Tuning a minibinder against a cyprinine sucrase-isomaltase

The surface covered by this binder combined an exposed strand edge, a patch of leucine, proline and tryptophan side chains, and a rim of loops bearing charged residues. It belonged to an intestinal-like sucrase-isomaltase from Cyprininae, and the sequence used may represent a single domain.

Target sequence: MDTPLTKINLHVRAGHILPWQKPENNTHYSRLNPLGLIVALNDEGVAYGSLFWDDGEGINTVQNGRYLLTTFSVFDRNLTSEVSVNGLAEADRLTLGVVRVWGVTEEVSQVTMKVAGKTDTTLDYHYNPEIQELQFDATSLSHTIEKSFTIIWTKT

Starting binder, a 63-residue miniprotein: SNHYTLEIYFDNGKYLYVVRNGGMFVPFDEFDDAIDYLRLIVALAKEEDESVVIEIHFKKLHN

Folding the sequences together gives this model.
């Protein structure tokens, strides 16, 4: 696992969506780094993942419903979040950051973020055909993770 | 947080593997998937010139 990222994706099981967050600097704890996602598509272009978040500070958070449960899925070039439990008052402190999608076999012409009640946003993206990676960065939108979203990429 | 904990639960003859980082956690049905996730975290941290600490805890759900 000490190899470049291009070799590492051979070890991540296809069909998973996995959260990633840059490790925090110990000198500052008033803000959370954005939530990144690693999306490893299977041969059918499908992936799935779950995130539970209880802020780490509460007691009996699951029993009391004080947590965030969101699921992520990809079907047909649509990355969708679905919030099934939204019980964490502090959920607005974590925003969506960089998404890396592996196994994108076709060139991408556009990436669009859709949020209910908002105008669609076109995202800047980078597609690397050598490793079949689509990367886009939603950090500037400050989209908090308790709000569902759909991100769609269009093949060329 | 740079601390990741793999928590291993055994309940009713079945294992559950949970990777926790701060207030976030990701469950897995298979040990190898949890380990692959941790390997990914180490690689991503290294790409950012950061280090992580990984701990493994066996949790007892009976008694």
């Amino acid at each position: 696992m000490d190899t470049p990222l291009t070799k590492i994706n051979l070890h991540v099981r296809a069909g998973h969506i996995l959260p990633w967050q840059k490790p925090e600097n110990n000198t500052h704890y008033s803000r959370l780094n954005p939530l990144g996602l690693i999306v490893a598509l299977n041969d059918e272009g499908v992936a799935y993942g779950s995130l539970f978040w209880d802020d780490g500070e509460g007691i009996n958070t699951v029993q009391n419903g004080r947590y965030l449960l969101t699921t992520f899925s990809v079907f047909d070039r649509n990355l969708t979040s679905e919030v099934s439990v939204n019980g964490l008052a502090e959920a607005d402190r974590l925003t969506l950051g960089v998404v890396r999608v592996w196994g994108v076999t076709e060139e991408v012409s556009q990436v669009t973020m859709k949020v209910a009640g908002k105008t669609d946003t076109t995202l800047d993206y980078h597609y690397n055909p050598e490793i079949q990676e689509l990367q886009f960065d939603a950090t500037s939108l400050s989209h908090t993770i308790e709000k569902s979203f759909t991100i769609i990429w269009t093949k060329t | 947080s740079n601390h990741y904990t793999l928590e291993i639960y055994f309940d009713n003859g079945k294992y559950l593997y949970v990777v926790r980082n701060g207030g976030m956690f990701v469950p897995f049905d298979e040990f190898d998937d949890a380990i692959d996730y941790l390997r990914l975290i180490v690689a991503l941290a290294k790409e950012e010139d950061e280090s992580v600490v990984i701990e493994i805890h066996f949790k007892k759900l009976h008694n």

All structures and binding outcomes described here were computed, and none was measured. At the start, the binder's third strand paired with the target's backbone at Phe52, while its helix lay across the target's Leu18, Trp20 and Ile38. Each mutant was made from the running best, initially the starting binder, and compared with it. Substitutions always refer to the binder.

1. The first mutant changed tyrosine 4 to arginine and proline 27 to isoleucine. Tyr4, on the first strand, grazed the target's Trp20 and Gln21, while Pro27, on the third, rested on its Phe52. Predicted binding was sharply reduced, and no reliable pose emerged. Replacing the rigid proline may have disturbed the pairing strand, but the effects of the two substitutions could not be separated.

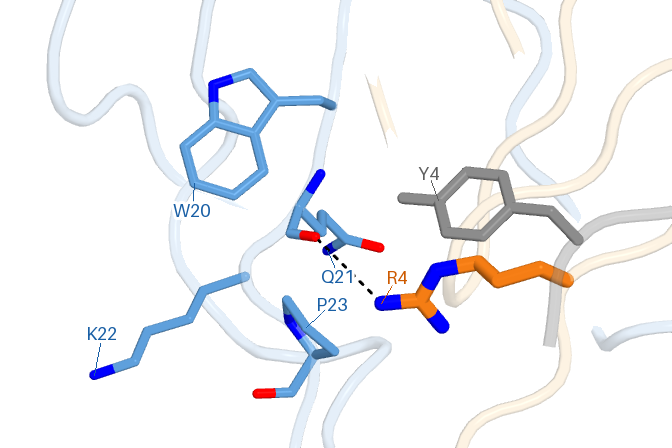
Tyrosine 4 to arginine near target Trp20, Gln21, Lys22 and Pro23, with the old side chain gray, the new one orange and target residues blue. Dashes in these pictures mark polar contacts in a single prediction; only those that persist from model to model count as bonds in the text.

2. Glutamate 50, in the loop after the helix, was changed to phenylalanine. The glutamate had lain against the target's Lys22 and Pro23. This mutant ranked higher and became the running best. Phe50 kept both neighbors and also reached the target's Trp20, although a few packing contacts elsewhere lapsed. An aromatic ring probably suited this ledge of tryptophan, proline and lysine methylenes better than a carboxylate, which is costly to shield from water.

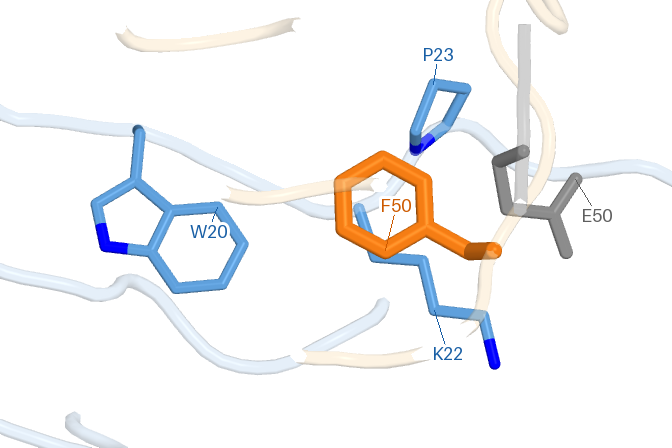
Glutamate 50 to phenylalanine, with target Trp20, Lys22 and Pro23.

3. Two helix residues changed together, lysine 46 to histidine and glutamate 48 to aspartate. Lys46 had only brushed the target's Asp2, whereas Glu48 packed against its Trp20 and formed a salt bridge with its Arg100. Computed binding went down steeply. The binder adopted a different pose, with Asp48 hydrogen bonded backbone to backbone with the target's Ala14 and His46 making no lasting contact. The shorter acid may have failed to reach the old partners, though the histidine could also have contributed.

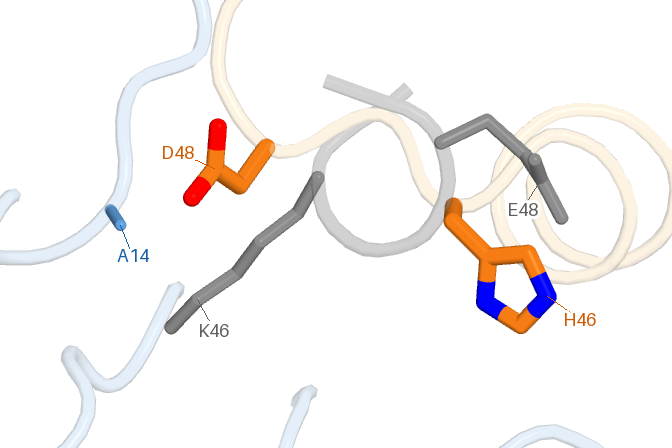
Glutamate 48 to aspartate and lysine 46 to histidine, with target Ala14 and the old binder superimposed on the new pose.

4. Valine 26, which sat on the third strand against the target's Pro19, became aspartate. The substitution was predicted to destabilize the complex severely, and the binder found no dependable placement. Aspartate favors strands much less than valine does, and it would probably have pressed a charge against a nonpolar ring.

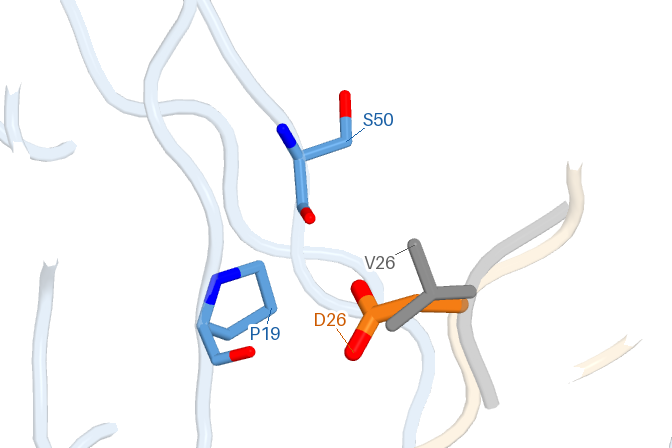
Valine 26 to aspartate, overlaid on the earlier pose, with target Pro19 and Ser50.

5. On the second strand, asparagine 21 was changed to lysine. The asparagine had hydrogen bonded to the backbone of the target's Gln21. The mutant ranked far lower. Lys21 still formed a hydrogen bond with Gln21, but the binder's Tyr4 lost its hold on Gln21 and Pro23, and its Met24 left the target's Trp20. The long, charged side chain may have unsettled the packing around it.

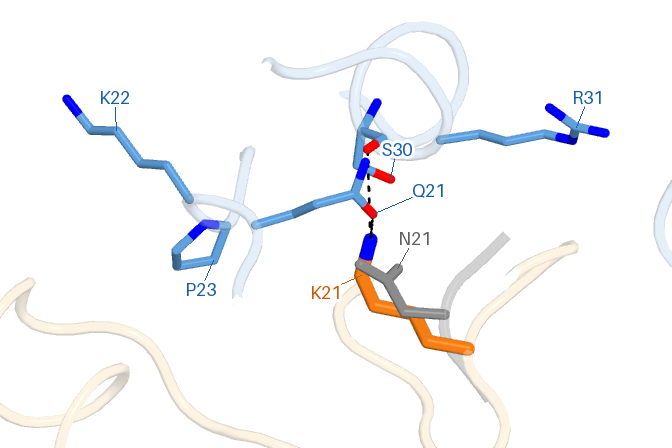
Asparagine 21 to lysine, with target Gln21, Lys22, Pro23, Ser30 and Arg31.

6. Asparagine 2 to valine altered the N-terminal loop, which had skimmed the target's Pro23, Glu24 and Asn25. Predicted binding was reduced. Val2 packed against Pro23, but the pose shifted and the binder's Tyr4 lost its contacts with Gln21 and Pro23. The new nonpolar contact apparently did not make up for the rearrangement.

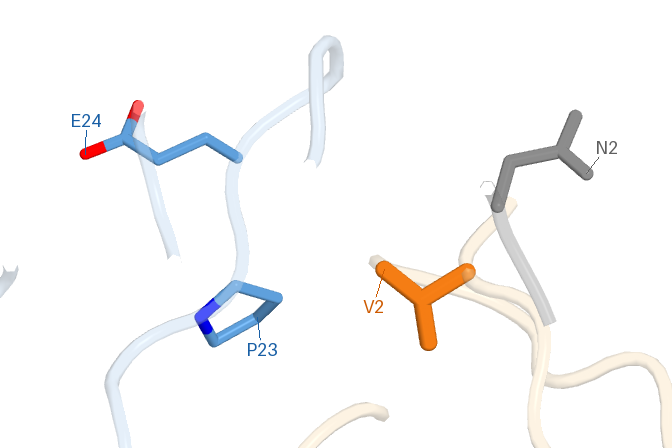
Asparagine 2 to valine, with target Pro23 and Glu24 and the old binder superimposed on the new pose.

7. Alanine 43, a helix residue touching the target's Leu5, was changed to arginine. Computed binding went down. Arg43 lay against the target's Ile8 instead and gained no salt bridge, while the binder's Asn21 lost its hydrogen bond. A bulky cation was probably a poor match for this nonpolar face of the target's helix.

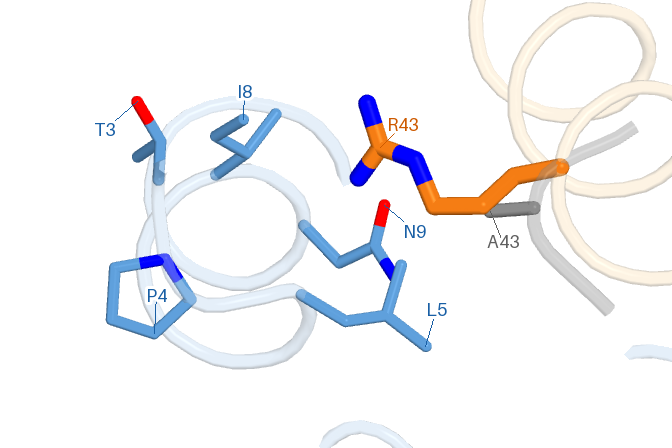
Alanine 43 to arginine, with target Thr3, Pro4, Leu5, Ile8 and Asn9.

8. Asparagine 21, with its hydrogen bond to the target's Gln21 backbone, was next changed to arginine. This mutant ranked lower, though by less than the lysine version. Arg21 hydrogen bonded to the target's Gln21 and Ser30, yet the binder's Tyr4 and Met24 lost the same contacts as they had with lysine. The added hydrogen bonding seemingly could not offset the disturbance caused by a long cation.

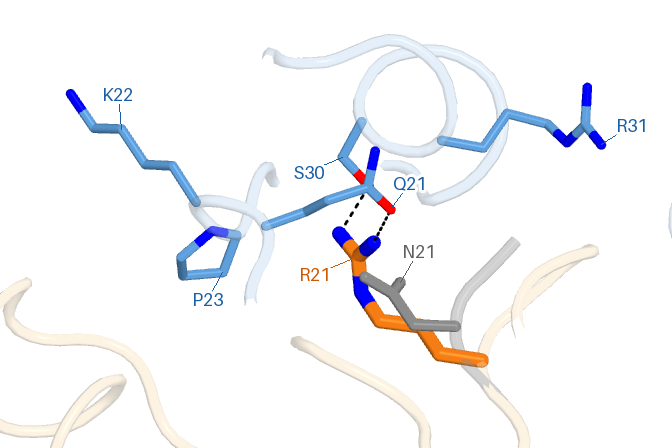
Asparagine 21 to arginine, with target Gln21, Lys22, Pro23, Ser30 and Arg31.

9. Tyrosine 37 to alanine removed a helix side chain that packed against the target's Leu18 and hydrogen bonded to the backbone of its Pro19. Predicted binding was greatly reduced, leaving no trustworthy pose. Tyrosine had supplied both a nonpolar surface and a polar tip, and a methyl group presumably replaced neither.

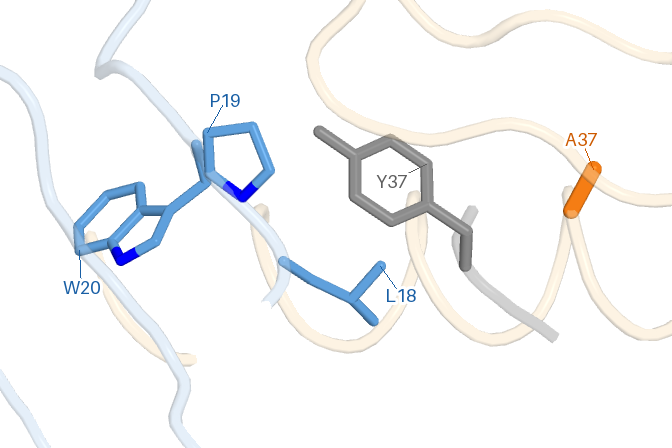
Tyrosine 37 to alanine, overlaid on the earlier pose, with target Leu18, Pro19 and Trp20.

10. This mutant combined glycine 23 to arginine with phenylalanine 25 to alanine. Gly23, in a loop, had shared a backbone hydrogen bond with the target's Asp54. Phe25, on the third strand, paired with the backbone of its Phe52 and touched Phe52 and Asp54. The pair was predicted to stabilize the complex, and both substitutions joined Phe50 in the running best. Arg23 kept the backbone bond, added another to the Asp54 backbone, packed against the target's Trp53 and Asp54, and formed a salt bridge with its Glu90. Ala25 preserved the pairing and contact with Phe52. Arginine plausibly suited this acidic rim, and alanine may have made room for it, but neither was tested alone.

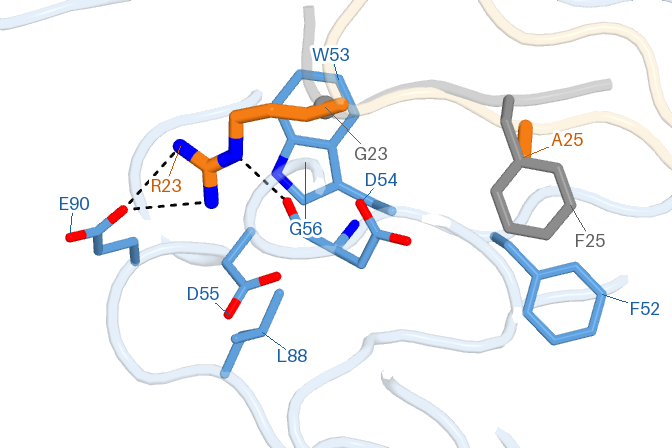
Glycine 23 to arginine and phenylalanine 25 to alanine, with target Phe52, Trp53, Asp54, Asp55, Gly56, Leu88 and Glu90.

11. Asparagine 2 to valine was now combined with isoleucine 56 to valine. Asn2 by this point rested on the target's Pro23, while Ile56, on the fourth strand, had no consistent target contact. Computed binding went down. Val2 also rested on Pro23 and Val56 stayed out of the interface, but the salt bridge from the binder's Glu47 to the target's Arg100 disappeared. The cost may have been indirect, and could not be assigned to either substitution.

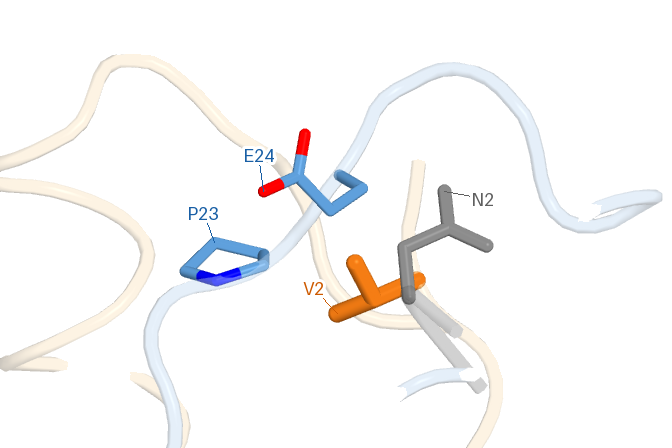
Asparagine 2 to valine, with target Pro23 and Glu24.

12. Asparagine 21 to lysine was tried in the current background, where the asparagine only grazed the target's Gln21. The mutant ranked far lower. Lys21 made equally faint contact, and the binder's Met24 again left the target's Trp20. The loss of asparagine's hydrogen bond could not explain this result, which pointed instead to poor accommodation of a long cation.

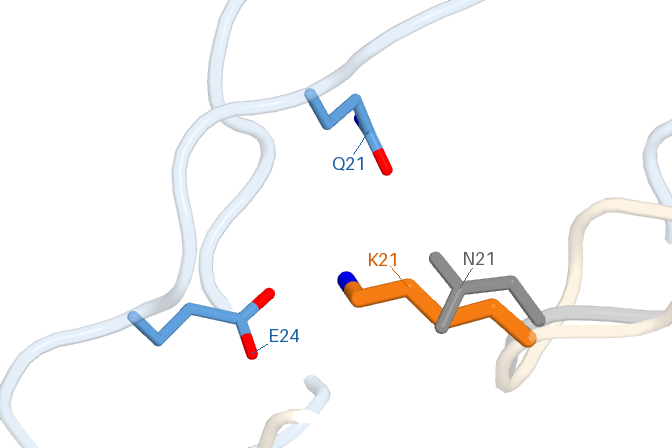
Asparagine 21 to lysine, with target Gln21 and Glu24.

13. In the helix, isoleucine 41 became valine and lysine 46 became arginine. Ile41 had lightly touched the target's Pro19 and Trp20, and Lys46 had no regular partner. Predicted binding was markedly reduced. Neither new residue held a target contact, and the binder's Arg23 came close to the target's Arg93. Repulsion between those charges may have contributed, but the contacts did little to explain so large a drop.

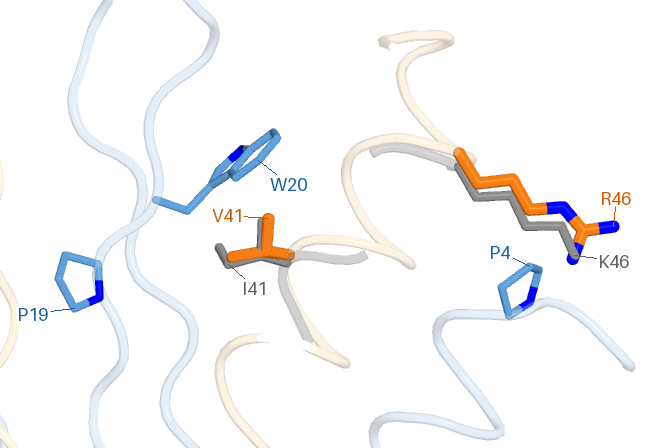
Isoleucine 41 to valine and lysine 46 to arginine, with target Pro4, Pro19 and Trp20.

14. Serine 1 to glycine was paired with glutamate 7 to lysine. The terminal serine had skimmed the target's Pro23 and Glu24, and Glu7, on the first strand, lay outside the interface. Predicted binding was essentially unchanged, and the running best was retained. Gly1 and Lys7 were just as peripheral, which probably explained the tolerance, although the binder's Glu48 lost its salt bridge to the target's Lys22.

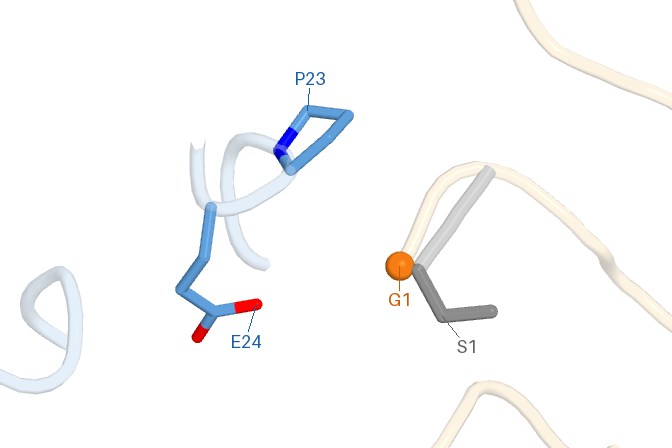
Serine 1 to glycine, with target Pro23 and Glu24.

15. Lysine 14 to arginine accompanied isoleucine 41 to valine. Lys14, on the second strand, had no persistent target contact, and Ile41 just reached the target's Pro19 and Trp20. The mutant ranked lower. Arg14 found no partner and Val41 packed against Trp20, while the binder's Met24 lost Trp20 and its Glu47 lost the bridge to Arg100. Small packing adjustments may have spread across the interface.

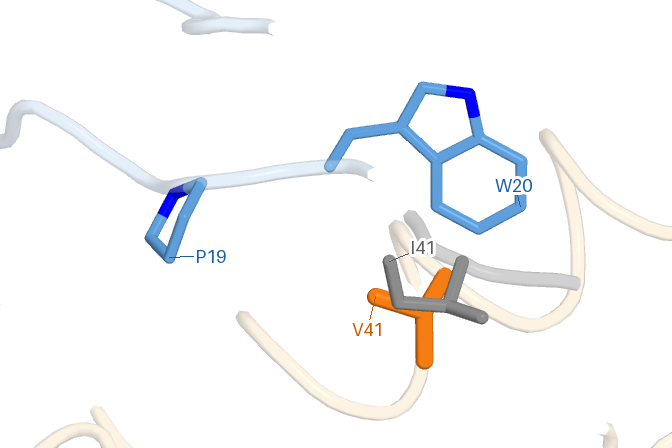
Isoleucine 41 to valine, with target Pro19 and Trp20.

16. Serine 1 was changed to isoleucine and tyrosine 9 to aspartate. Ser1 had brushed the target's Pro23 and Glu24, while Tyr9, on the first strand, lay against its Ile59. The substitutions were predicted to destabilize the complex. Ile1 remained marginal, Asp9 made no lasting contact, and the binder's Leu40 left the target's Trp102. Losing the aromatic cover over Ile59 was a plausible cause, though it was not isolated.

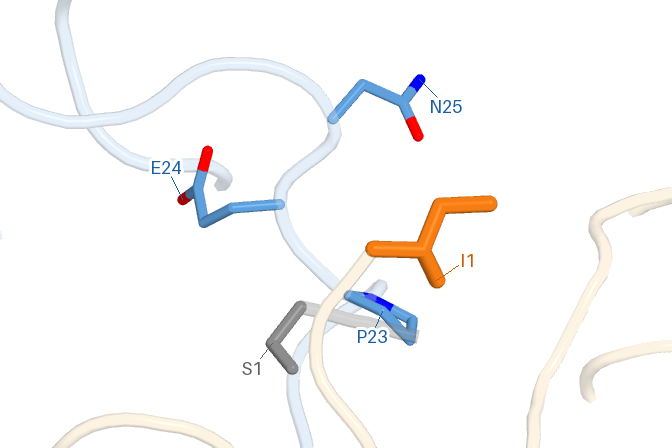
Serine 1 to isoleucine, with target Pro23, Glu24 and Asn25 and the old binder superimposed on the new pose.

17. Isoleucine 41 to valine was then made alone, trimming the side chain that bordered the target's Pro19 and Trp20. Computed binding went down. Val41 hardly reached Trp20, and the binder's Met24 and Glu48 both lost their packing against it. Since every mutant carrying Val41 ranked lower, the isoleucine may have supported neighboring side chains despite its own faint contact.

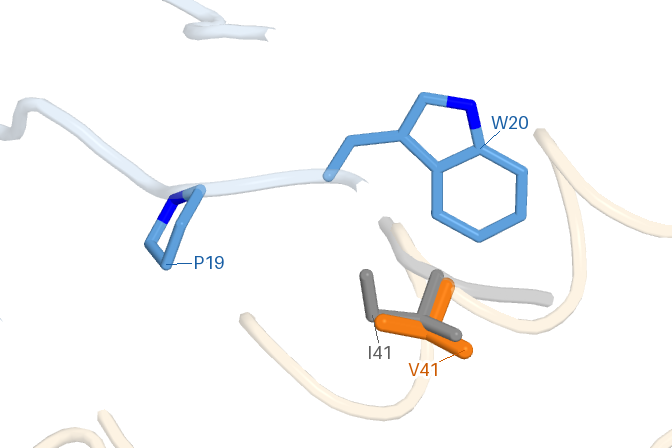
Isoleucine 41 to valine, with target Pro19 and Trp20.

18. Glutamate 47 became glutamine and glutamate 48 became tyrosine, both near the end of the helix. Glu47 had touched the target's Leu5 and formed a salt bridge with its Arg100. Glu48 had packed against its Trp20 and Lys22 and paired with the lysine's charge. Predicted binding was about the same, so neither substitution was carried forward. Both new residues hydrogen bonded to Arg100, and Tyr48 still covered Trp20. Neutral side chains with enough reach could apparently stand in for the salt bridges.

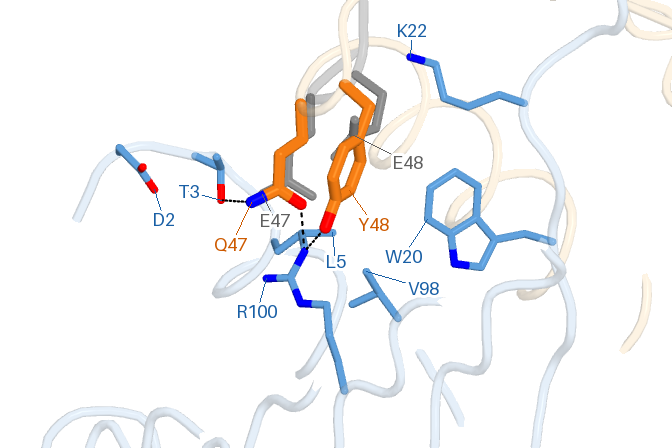
Glutamate 48 to tyrosine and glutamate 47 to glutamine, with target Asp2, Thr3, Leu5, Trp20, Lys22, Val98 and Arg100.

19. Glutamate 48 to aspartate, made by itself, shortened the side chain that lay on the target's Trp20 and bridged to its Lys22. Predicted binding was reduced. Asp48 scarcely touched either residue, and the binder's Phe50 also lost contact with Lys22. Taken with the tolerated tyrosine, this suggested that reach mattered more than charge at position 48.

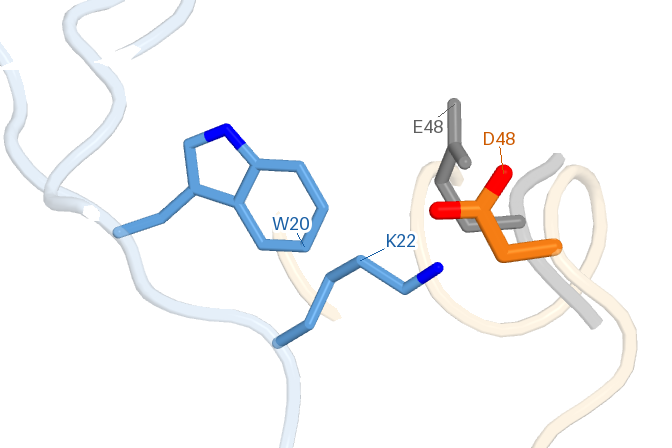
Glutamate 48 to aspartate, with target Trp20 and Lys22.

The best design overall was mutant 10, which carried glycine 23 to arginine, phenylalanine 25 to alanine and glutamate 50 to phenylalanine. It ranked far higher than the starting binder, and its interface was predicted with confidence.

Final binder: SNHYTLEIYFDNGKYLYVVRNGRMAVPFDEFDDAIDYLRLIVALAKEEDFSVVIEIHFKKLHN

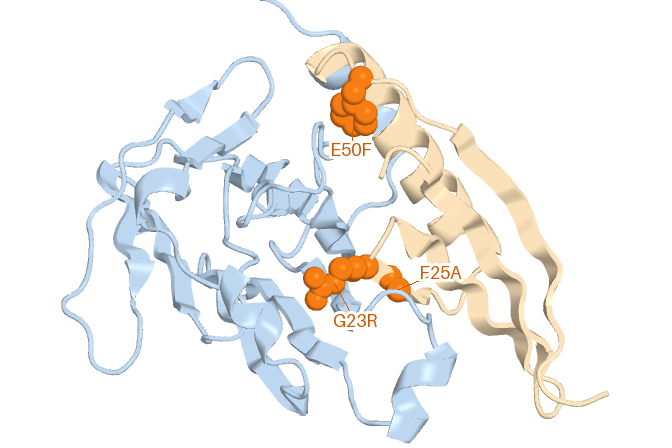
The final complex, with the target pale blue, the binder pale orange and the side chains that differ from the start as orange spheres.

The predictions favored a binder that paired its backbone with the target's Phe52 and Asp54 and covered the adjoining nonpolar patch. On the binder's third strand, that meant Met24 and a nonpolar Val26 over the target's Pro19. On the helix, it meant Tyr37 for packing and hydrogen bonding, a small Ala43 and the full length of Ile41. Leu40 and Leu44 also covered the patch, though they were never varied. At the rim, the predictions favored an aromatic ring at binder position 50 against the target's Trp20, Lys22 and Pro23, and arginine at 23, together with alanine at 25, beside the target's Asp54 and Glu90. Positions 47 and 48 accepted long side chains with polar tips, whether acidic or neutral. The substitutions to avoid were long cations at 21 or 43, aspartate at 26 or 48, valine at 2 or 41, and removal of the ring at 37.